The target is acyl carrier protein.

Target sequence: MPLPQEGATRAAGNAPQARRPRHHHSPRFAFSGEFPIASRPNRSSRHDKDNSLSSTFDRVADIIAETSEIDRAEITPESHTIDDLGIDSLDFLDIVFAIDKEFGIKIPLEKWTQAVNDGEAPTEEYFVLKNLCAKIDELRAAKAG

Starting binder sequence: PPPPPKKKKKKKARRKRLAELVPELRAQLFMIMVIYAYRKAKKKGIAIDKEELLEAARIDHPEYYPQFEALLAAQ

All structures and effects on binding described here come from computer prediction, not from experiments at the bench.

What happens when the starting binder has valine in place of Arg26 and histidine in place of Tyr36? Arg26 forms a salt bridge with the target's Glu6 and rests on Leu90. Tyr36 lies against the target's His80, Ile82, Asp83 and Thr123, hydrogen bonding to His80 and Asp83.

Prediction: This mutant is a better predicted binder and becomes the parent, the design that mutants are built on and compared with. Val26 keeps only the Leu90 contact, while His36 retains tyrosine's neighbors and hydrogen bonds to Asp83 and Thr123. The binder also shifts, and neither mutation can be credited alone.

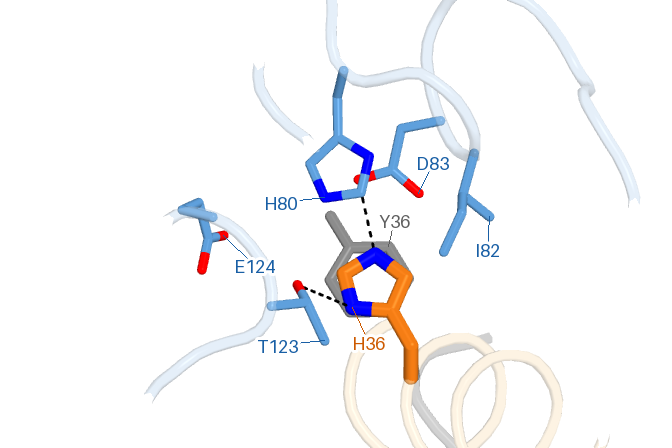
Histidine in place of Tyr36 near the target's His80, Ile82, Asp83 and Thr123, with the old side chain gray, the new one orange and target residues blue. Throughout, dashed lines are the polar contacts of just the one model drawn; a bond that most other predictions lack is treated as absent in the text.

What about alanine in place of Leu25? This leucine, in the binder's second helix, packs against the target's Leu93, Leu109 and Glu110.

Prediction: The mutant is predicted to bind worse. Ala25 reaches only Leu93, and the binder moves, bringing its Val22 against the target's Phe97. A methyl group is probably too small to cover the greasy surface that leucine buries.

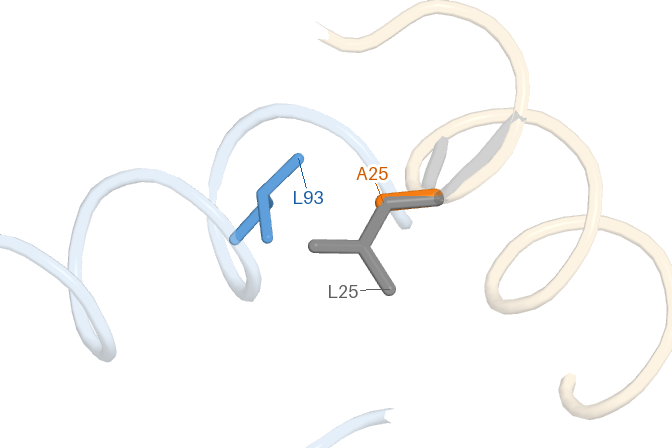
Alanine in place of Leu25, beside the target's Leu93.

How does the first helix respond to alanine in place of Lys11 and asparagine in place of Arg14? Lys11 pairs with the target's Asp91 and hydrogen bonds to the backbone of Thr67. Arg14 lies against the target's Asp94 in a salt bridge.

Prediction: The pair is computed to be unfavorable. Ala11 only grazes Asp94, and Asn14 offers it a hydrogen bond but no charge. Removing positive charge from beside this acidic stretch is the likely cost, though each mutation's share is unknown.

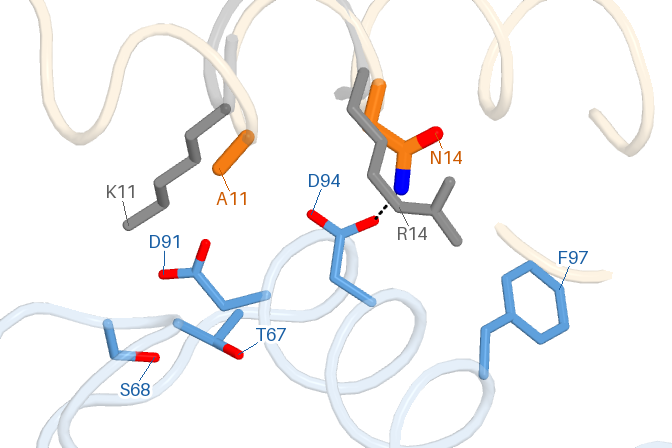
Alanine in place of Lys11 and asparagine in place of Arg14, near the target's Thr67, Asp91 and Asp94.

What does serine do in place of Leu25, the binder residue that spans the target's Leu93, Leu109 and Glu110?

Prediction: It gives a poorer predicted binder. Like alanine, serine touches only Leu93. The binder shifts, its Val22 meets the target's Phe97, and its Gln28 loses a hydrogen bond to the target's Thr113. Both small residues give up the same contacts, which suggests that leucine's nonpolar reach matters.

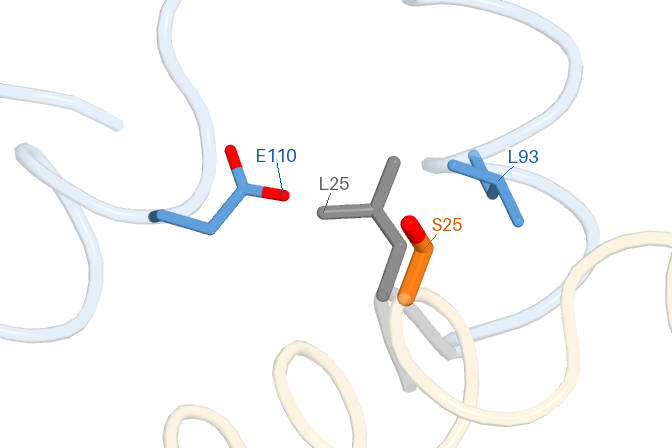
Serine in place of Leu25, with the target's Leu93 and Glu110.

What follows from methionine in place of Arg14 and glutamine in place of Ala19? In the parent, Arg14 is salt bridged to the target's Asp94, and Ala19 just brushes its Leu90.

Prediction: Predicted binding is about the same, and the parent stays. In a shifted pose, Met14 hardly meets Asp94, while Gln19 settles against Leu90. The new packing may offset the lost salt bridge, or that bridge may be dispensable.

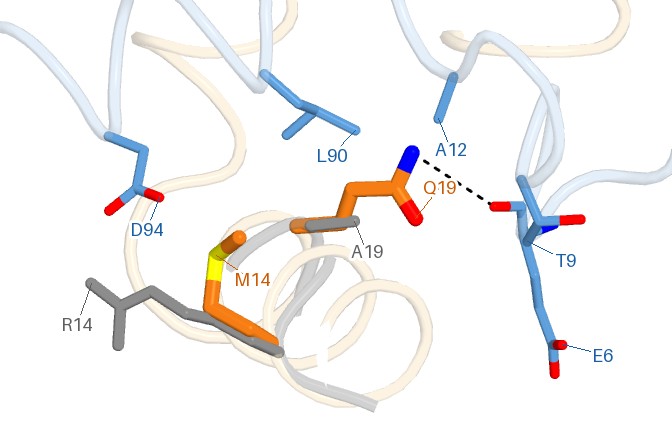
Methionine in place of Arg14 and glutamine in place of Ala19, with target residues including Leu90 and Asp94.

How does the binder fare with glutamate in place of Arg14 and histidine in place of Leu29? Arg14 pairs with the target's Asp94, and Leu29 nestles among its Ser89, Phe92, Leu93, Leu109 and Thr113.

Prediction: This mutant is predicted to bind far worse. Glu14 makes no lasting contact. His29 hydrogen bonds to Ser89 and touches Phe92 and Phe127, but lets go of Leu93, Leu109 and Thr113. A polar ring in a largely hydrophobic pocket and a negative charge near an acidic surface could both contribute.

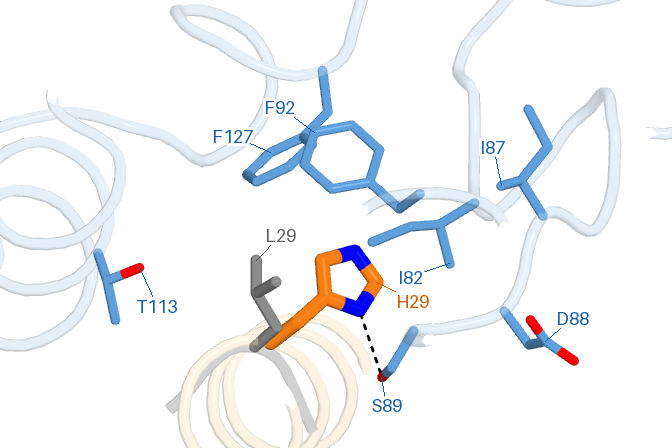
Histidine in place of Leu29, among the target's Ser89, Phe92, Thr113 and Phe127.

What about proline in place of Gln28, together with tyrosine in place of His36? Gln28 leans on the target's Thr113 and hydrogen bonds to it. His36 sits against the target's His80, Ile82, Asp83 and Thr123.

Prediction: The result is a far poorer predicted binder, with no reliable placement on the target. The starting design already accommodates tyrosine at 36, so suspicion falls on proline, which lacks the backbone hydrogen a helix needs and may distort the second helix.

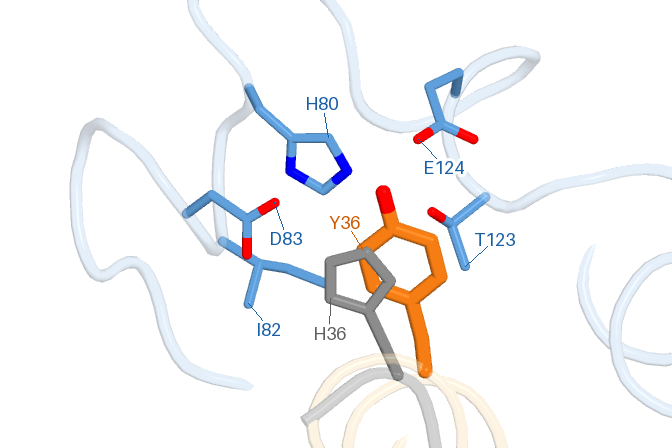
Tyrosine in place of His36, laid onto the parent's pose near the target's His80, Ile82 and Asp83.

Does anything change with serine in place of Asp49 and aspartate in place of Glu63? Both are in binder loops and make no persistent contact with the target.

Prediction: The mutations are computed to be roughly neutral and are not kept. The new residues also stay off the target, which probably explains the lack of effect.

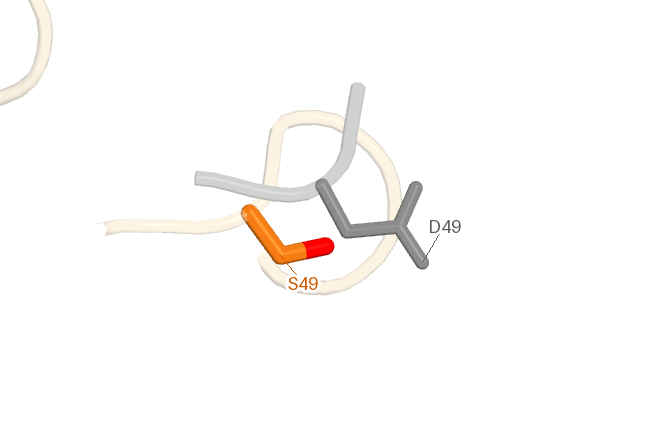
Serine in place of Asp49, with no target residue near enough to draw.

What is the effect of lysine in place of Arg15? This first-helix arginine forms salt bridges with the target's Asp88 and Asp91 and packs on its Leu90.

Prediction: The mutant is predicted to bind worse. Lys15 still touches Leu90, but the salt bridges disappear, and as the binder shifts its Gln28 leaves the target's Thr113. Positive charge alone seems insufficient: arginine's broad guanidinium group can engage neighboring carboxylates in a way that lysine's compact tip cannot easily copy.

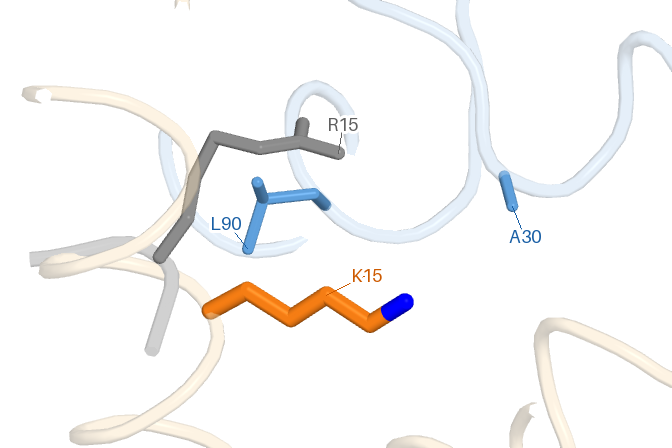
Lysine in place of Arg15, with the target's Ala30 and Leu90.

What comes of alanine in place of Arg14 and leucine in place of Phe30? Arg14 makes the salt bridge to the target's Asp94, while Phe30, in the second helix, only skims its Ser89.

Prediction: Together they are computed to be strongly unfavorable, and the model finds no dependable binding pose. The contacts do not explain so large a drop, since the methionine mutant also gives up the Asp94 bridge. Phe30 might support the binder's own fold, but that is a guess.

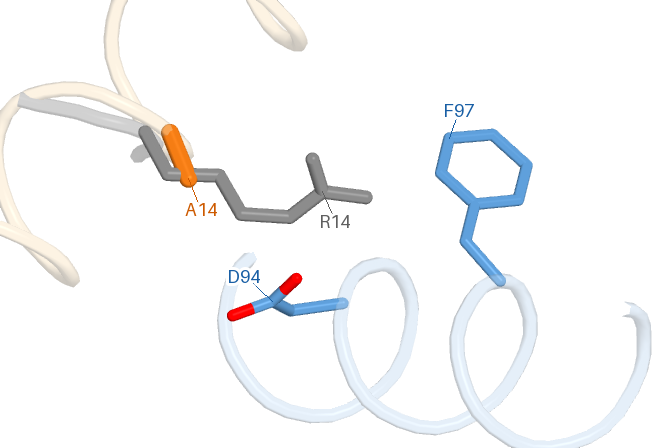
Alanine in place of Arg14, laid onto the parent's pose beside the target's Asp94 and Phe97.

How about methionine in place of Ile32 and tyrosine in place of His36? Ile32 packs against the target's Thr113, Val116 and Phe127, and His36 hydrogen bonds to its Asp83 and Thr123.

Prediction: There is little change in predicted binding, so the parent stands. Met32 covers the same residues as isoleucine, and Tyr36 hydrogen bonds to His80 and Asp83. Both look like workable substitutes, which strengthens the case against proline at 28.

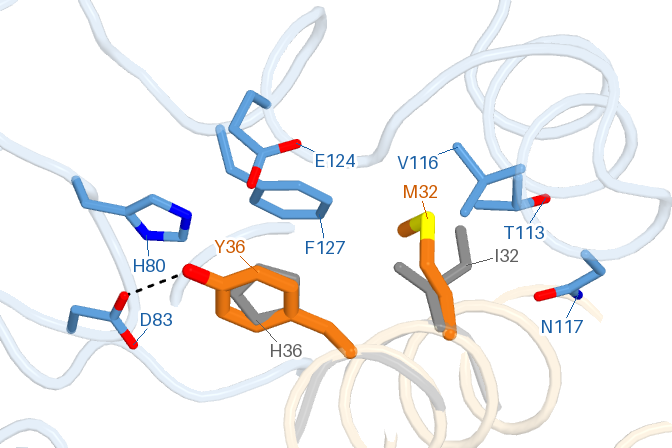
Methionine in place of Ile32 and tyrosine in place of His36, near the target's His80, Asp83, Val116 and Phe127.

What happens with glutamate in place of Arg15, the binder's partner for the target's Asp88, Asp91 and Leu90?

Prediction: This is a poorer predicted binder. Glu15 keeps the Leu90 contact but puts a negative charge next to both aspartates. Repulsion is plausible, although lysine is also computed to be unfavorable, so the common cause is probably the loss of arginine's salt bridges.

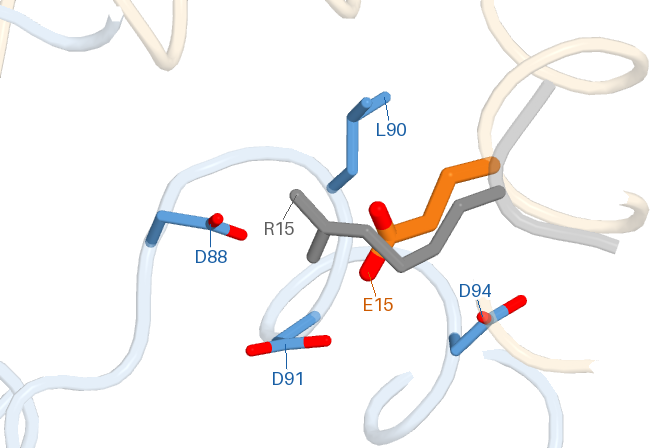
Glutamate in place of Arg15, near the target's Asp88, Leu90 and Asp91.

What does tyrosine do in place of Gln28? The binder's glutamine packs against the target's Thr113 and hydrogen bonds to it.

Prediction: Predicted binding gets worse. The binder shifts, and Tyr28 makes only glancing contact with the target's Thr113 and Asn117. The stiff ring seems unable to settle where a slim, flexible amide can.

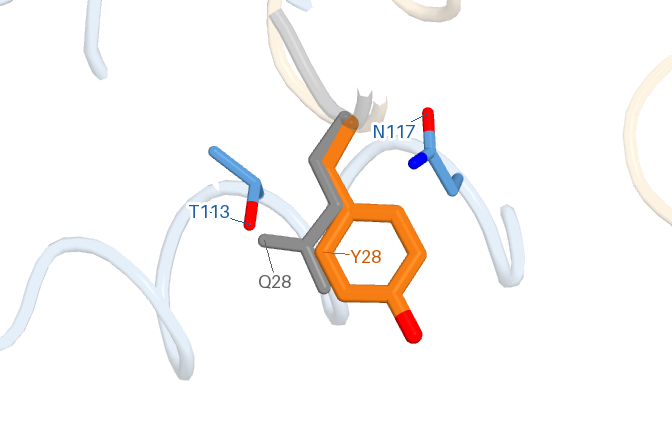
Tyrosine in place of Gln28, with the target's Thr113 and Asn117.

How does the pocket take phenylalanine in place of Leu29? The binder's leucine contacts the target's Ser89, Phe92, Leu93, Leu109 and Thr113.

Prediction: The mutation is computed to be unfavorable. Phe29 keeps most of those neighbors but trades Thr113 for Phe127, as histidine does, and the binder's Leu25 loses the target's Glu110. Shape appears to matter as well as hydrophobicity, with a branched chain fitting better than a flat ring.

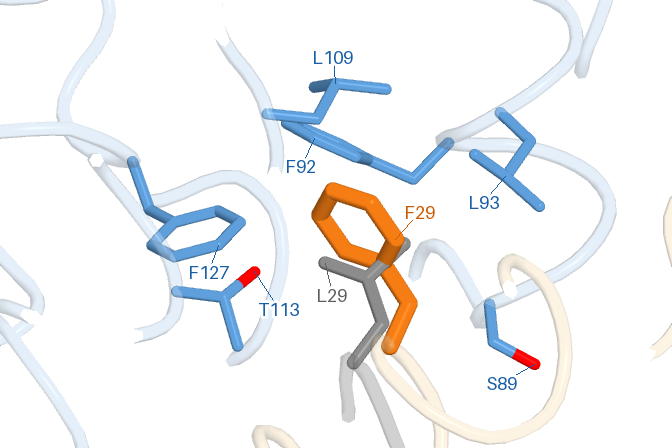
Phenylalanine in place of Leu29, among the target's Ser89, Phe92, Leu93, Leu109, Thr113 and Phe127.

What about aspartate in place of Leu18 and tyrosine in place of Leu25? Leu18, in the first helix, rests on the target's Asp94 and Phe97, and Leu25 on its Leu93, Leu109 and Glu110.

Prediction: The mutant is predicted to bind far worse, and its position on the target is uncertain. Aspartate would bring a negative charge up to Asp94 and a nonpolar ring, while tyrosine may crowd leucine's site. Either could be responsible.

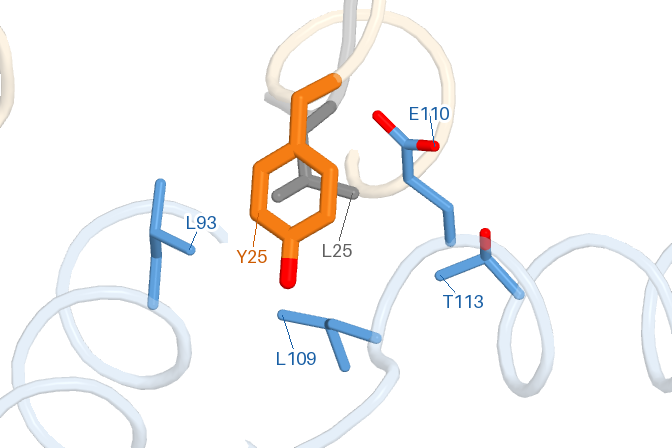
Tyrosine in place of Leu25, laid onto the parent's pose near the target's Leu93, Leu109 and Glu110.

What follows from proline in place of both Phe30 and Lys40? Phe30 has only a faint contact with the target's Ser89, whereas Lys40 lies against its Asp83 in a salt bridge.

Prediction: A far poorer predicted binder results, with no trustworthy pose. The prolines probably disrupt the second helix, which carries much of the interface, so this says little about the salt bridge itself.

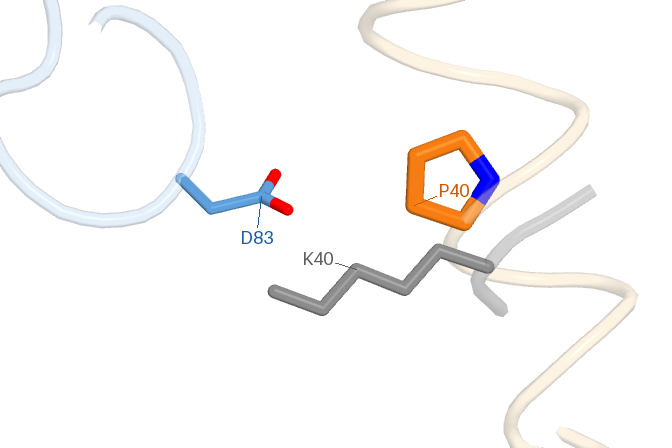
Proline in place of Lys40, laid onto the parent's pose beside the target's Asp83.

What is the effect of arginine in place of Lys11 and histidine in place of Val22? Lys11 binds the target's Asp91 and the backbone of Thr67. Val22, in the loop between the first two helices, scarcely reaches the target's Leu93.

Prediction: This mutant is predicted to bind better and becomes the parent. Arg11 keeps the Asp91 salt bridge and exchanges the Thr67 hydrogen bond for packing on the target's Glu69. His22 lies against both Leu93 and Phe97. Fuller coverage of that hydrophobic patch is an appealing explanation, but the mutations are not tested separately.

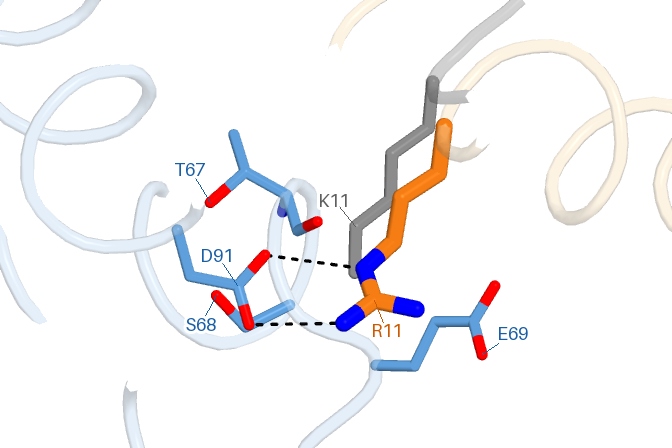
Arginine in place of Lys11, near the target's Thr67, Glu69 and Asp91.

How does the binder respond to serine in place of Ile32 and glycine in place of Arg39? Ile32 packs on the target's Thr113, Val116 and Phe127, and Arg39 lightly touches Val116.

Prediction: Predicted binding holds about level, and the mutations are not carried forward. Gly39 makes no stable contact. Ser32 loses Thr113 but keeps Val116 and Phe127 and hydrogen bonds to the target's Asn117, while the binder's Ile35 meets Val116 and Asn117. These new contacts may make up for the lost bulk.

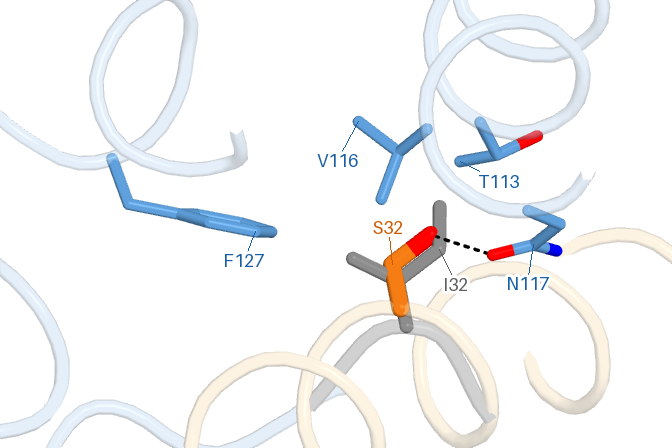
Serine in place of Ile32, with the target's Thr113, Val116, Asn117 and Phe127.

What does arginine do in place of Ile59? This residue sits in the binder's third helix and has no sustained contact with the target.

Prediction: The mutant is a better predicted binder and is kept. Arg59 makes no steady contact either. Elsewhere, the binder's Gln28 gains a hydrogen bond to the target's Asn117, Ile32 packs on Asn117, and Leu29 reaches the target's Phe127, while His36 loses its packing on Thr123. The effect is presumably indirect, and the contacts do not reveal how it arises.

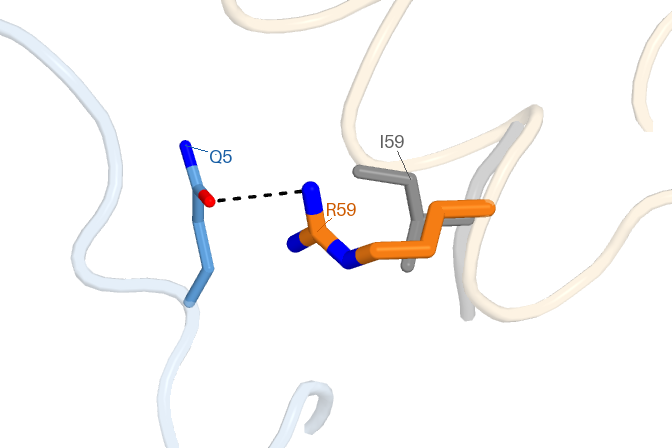
Arginine in place of Ile59, with the target's Gln5.

That mutant is the best design overall. It carries Arg11, His22, Val26, His36 and Arg59, has a confidently modelled interface, and is predicted to bind far better than the starting design.

Final binder sequence: PPPPPKKKKKRKARRKRLAELHPELVAQLFMIMVIHAYRKAKKKGIAIDKEELLEAARRDHPEYYPQFEALLAAQ

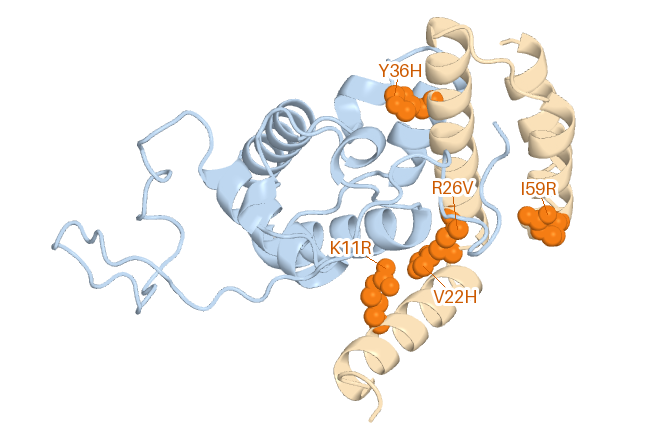
The final complex, with the target pale blue, the binder pale orange and the side chains that differ from the start as orange spheres.

Against this target, the predictions favor a hydrophobic center flanked by positive charge. At the center, the binder's Leu25 and Leu29 cover the target's Phe92, Leu93 and Leu109, and leucine beats every replacement tried at either position. The binder's Leu18 and His22 extend that cover to the target's Phe97, and its Met33 packs on Ile82 and Phe92. On the first helix, the predictions favor arginine specifically at 15, facing the target's Asp88 and Asp91, supported by basic residues at 11 and 14 for Asp91 and Asp94.

Along the second helix, glutamine at 28 suits the target's Thr113 and Asn117, histidine or tyrosine at 36 can hydrogen bond to its Asp83, and Lys40 pairs with that same aspartate. Position 32 appears more forgiving. The predictions argue against small residues at 25, rings at 28 or 29, acidic side chains facing the target's aspartates, and proline in the second helix.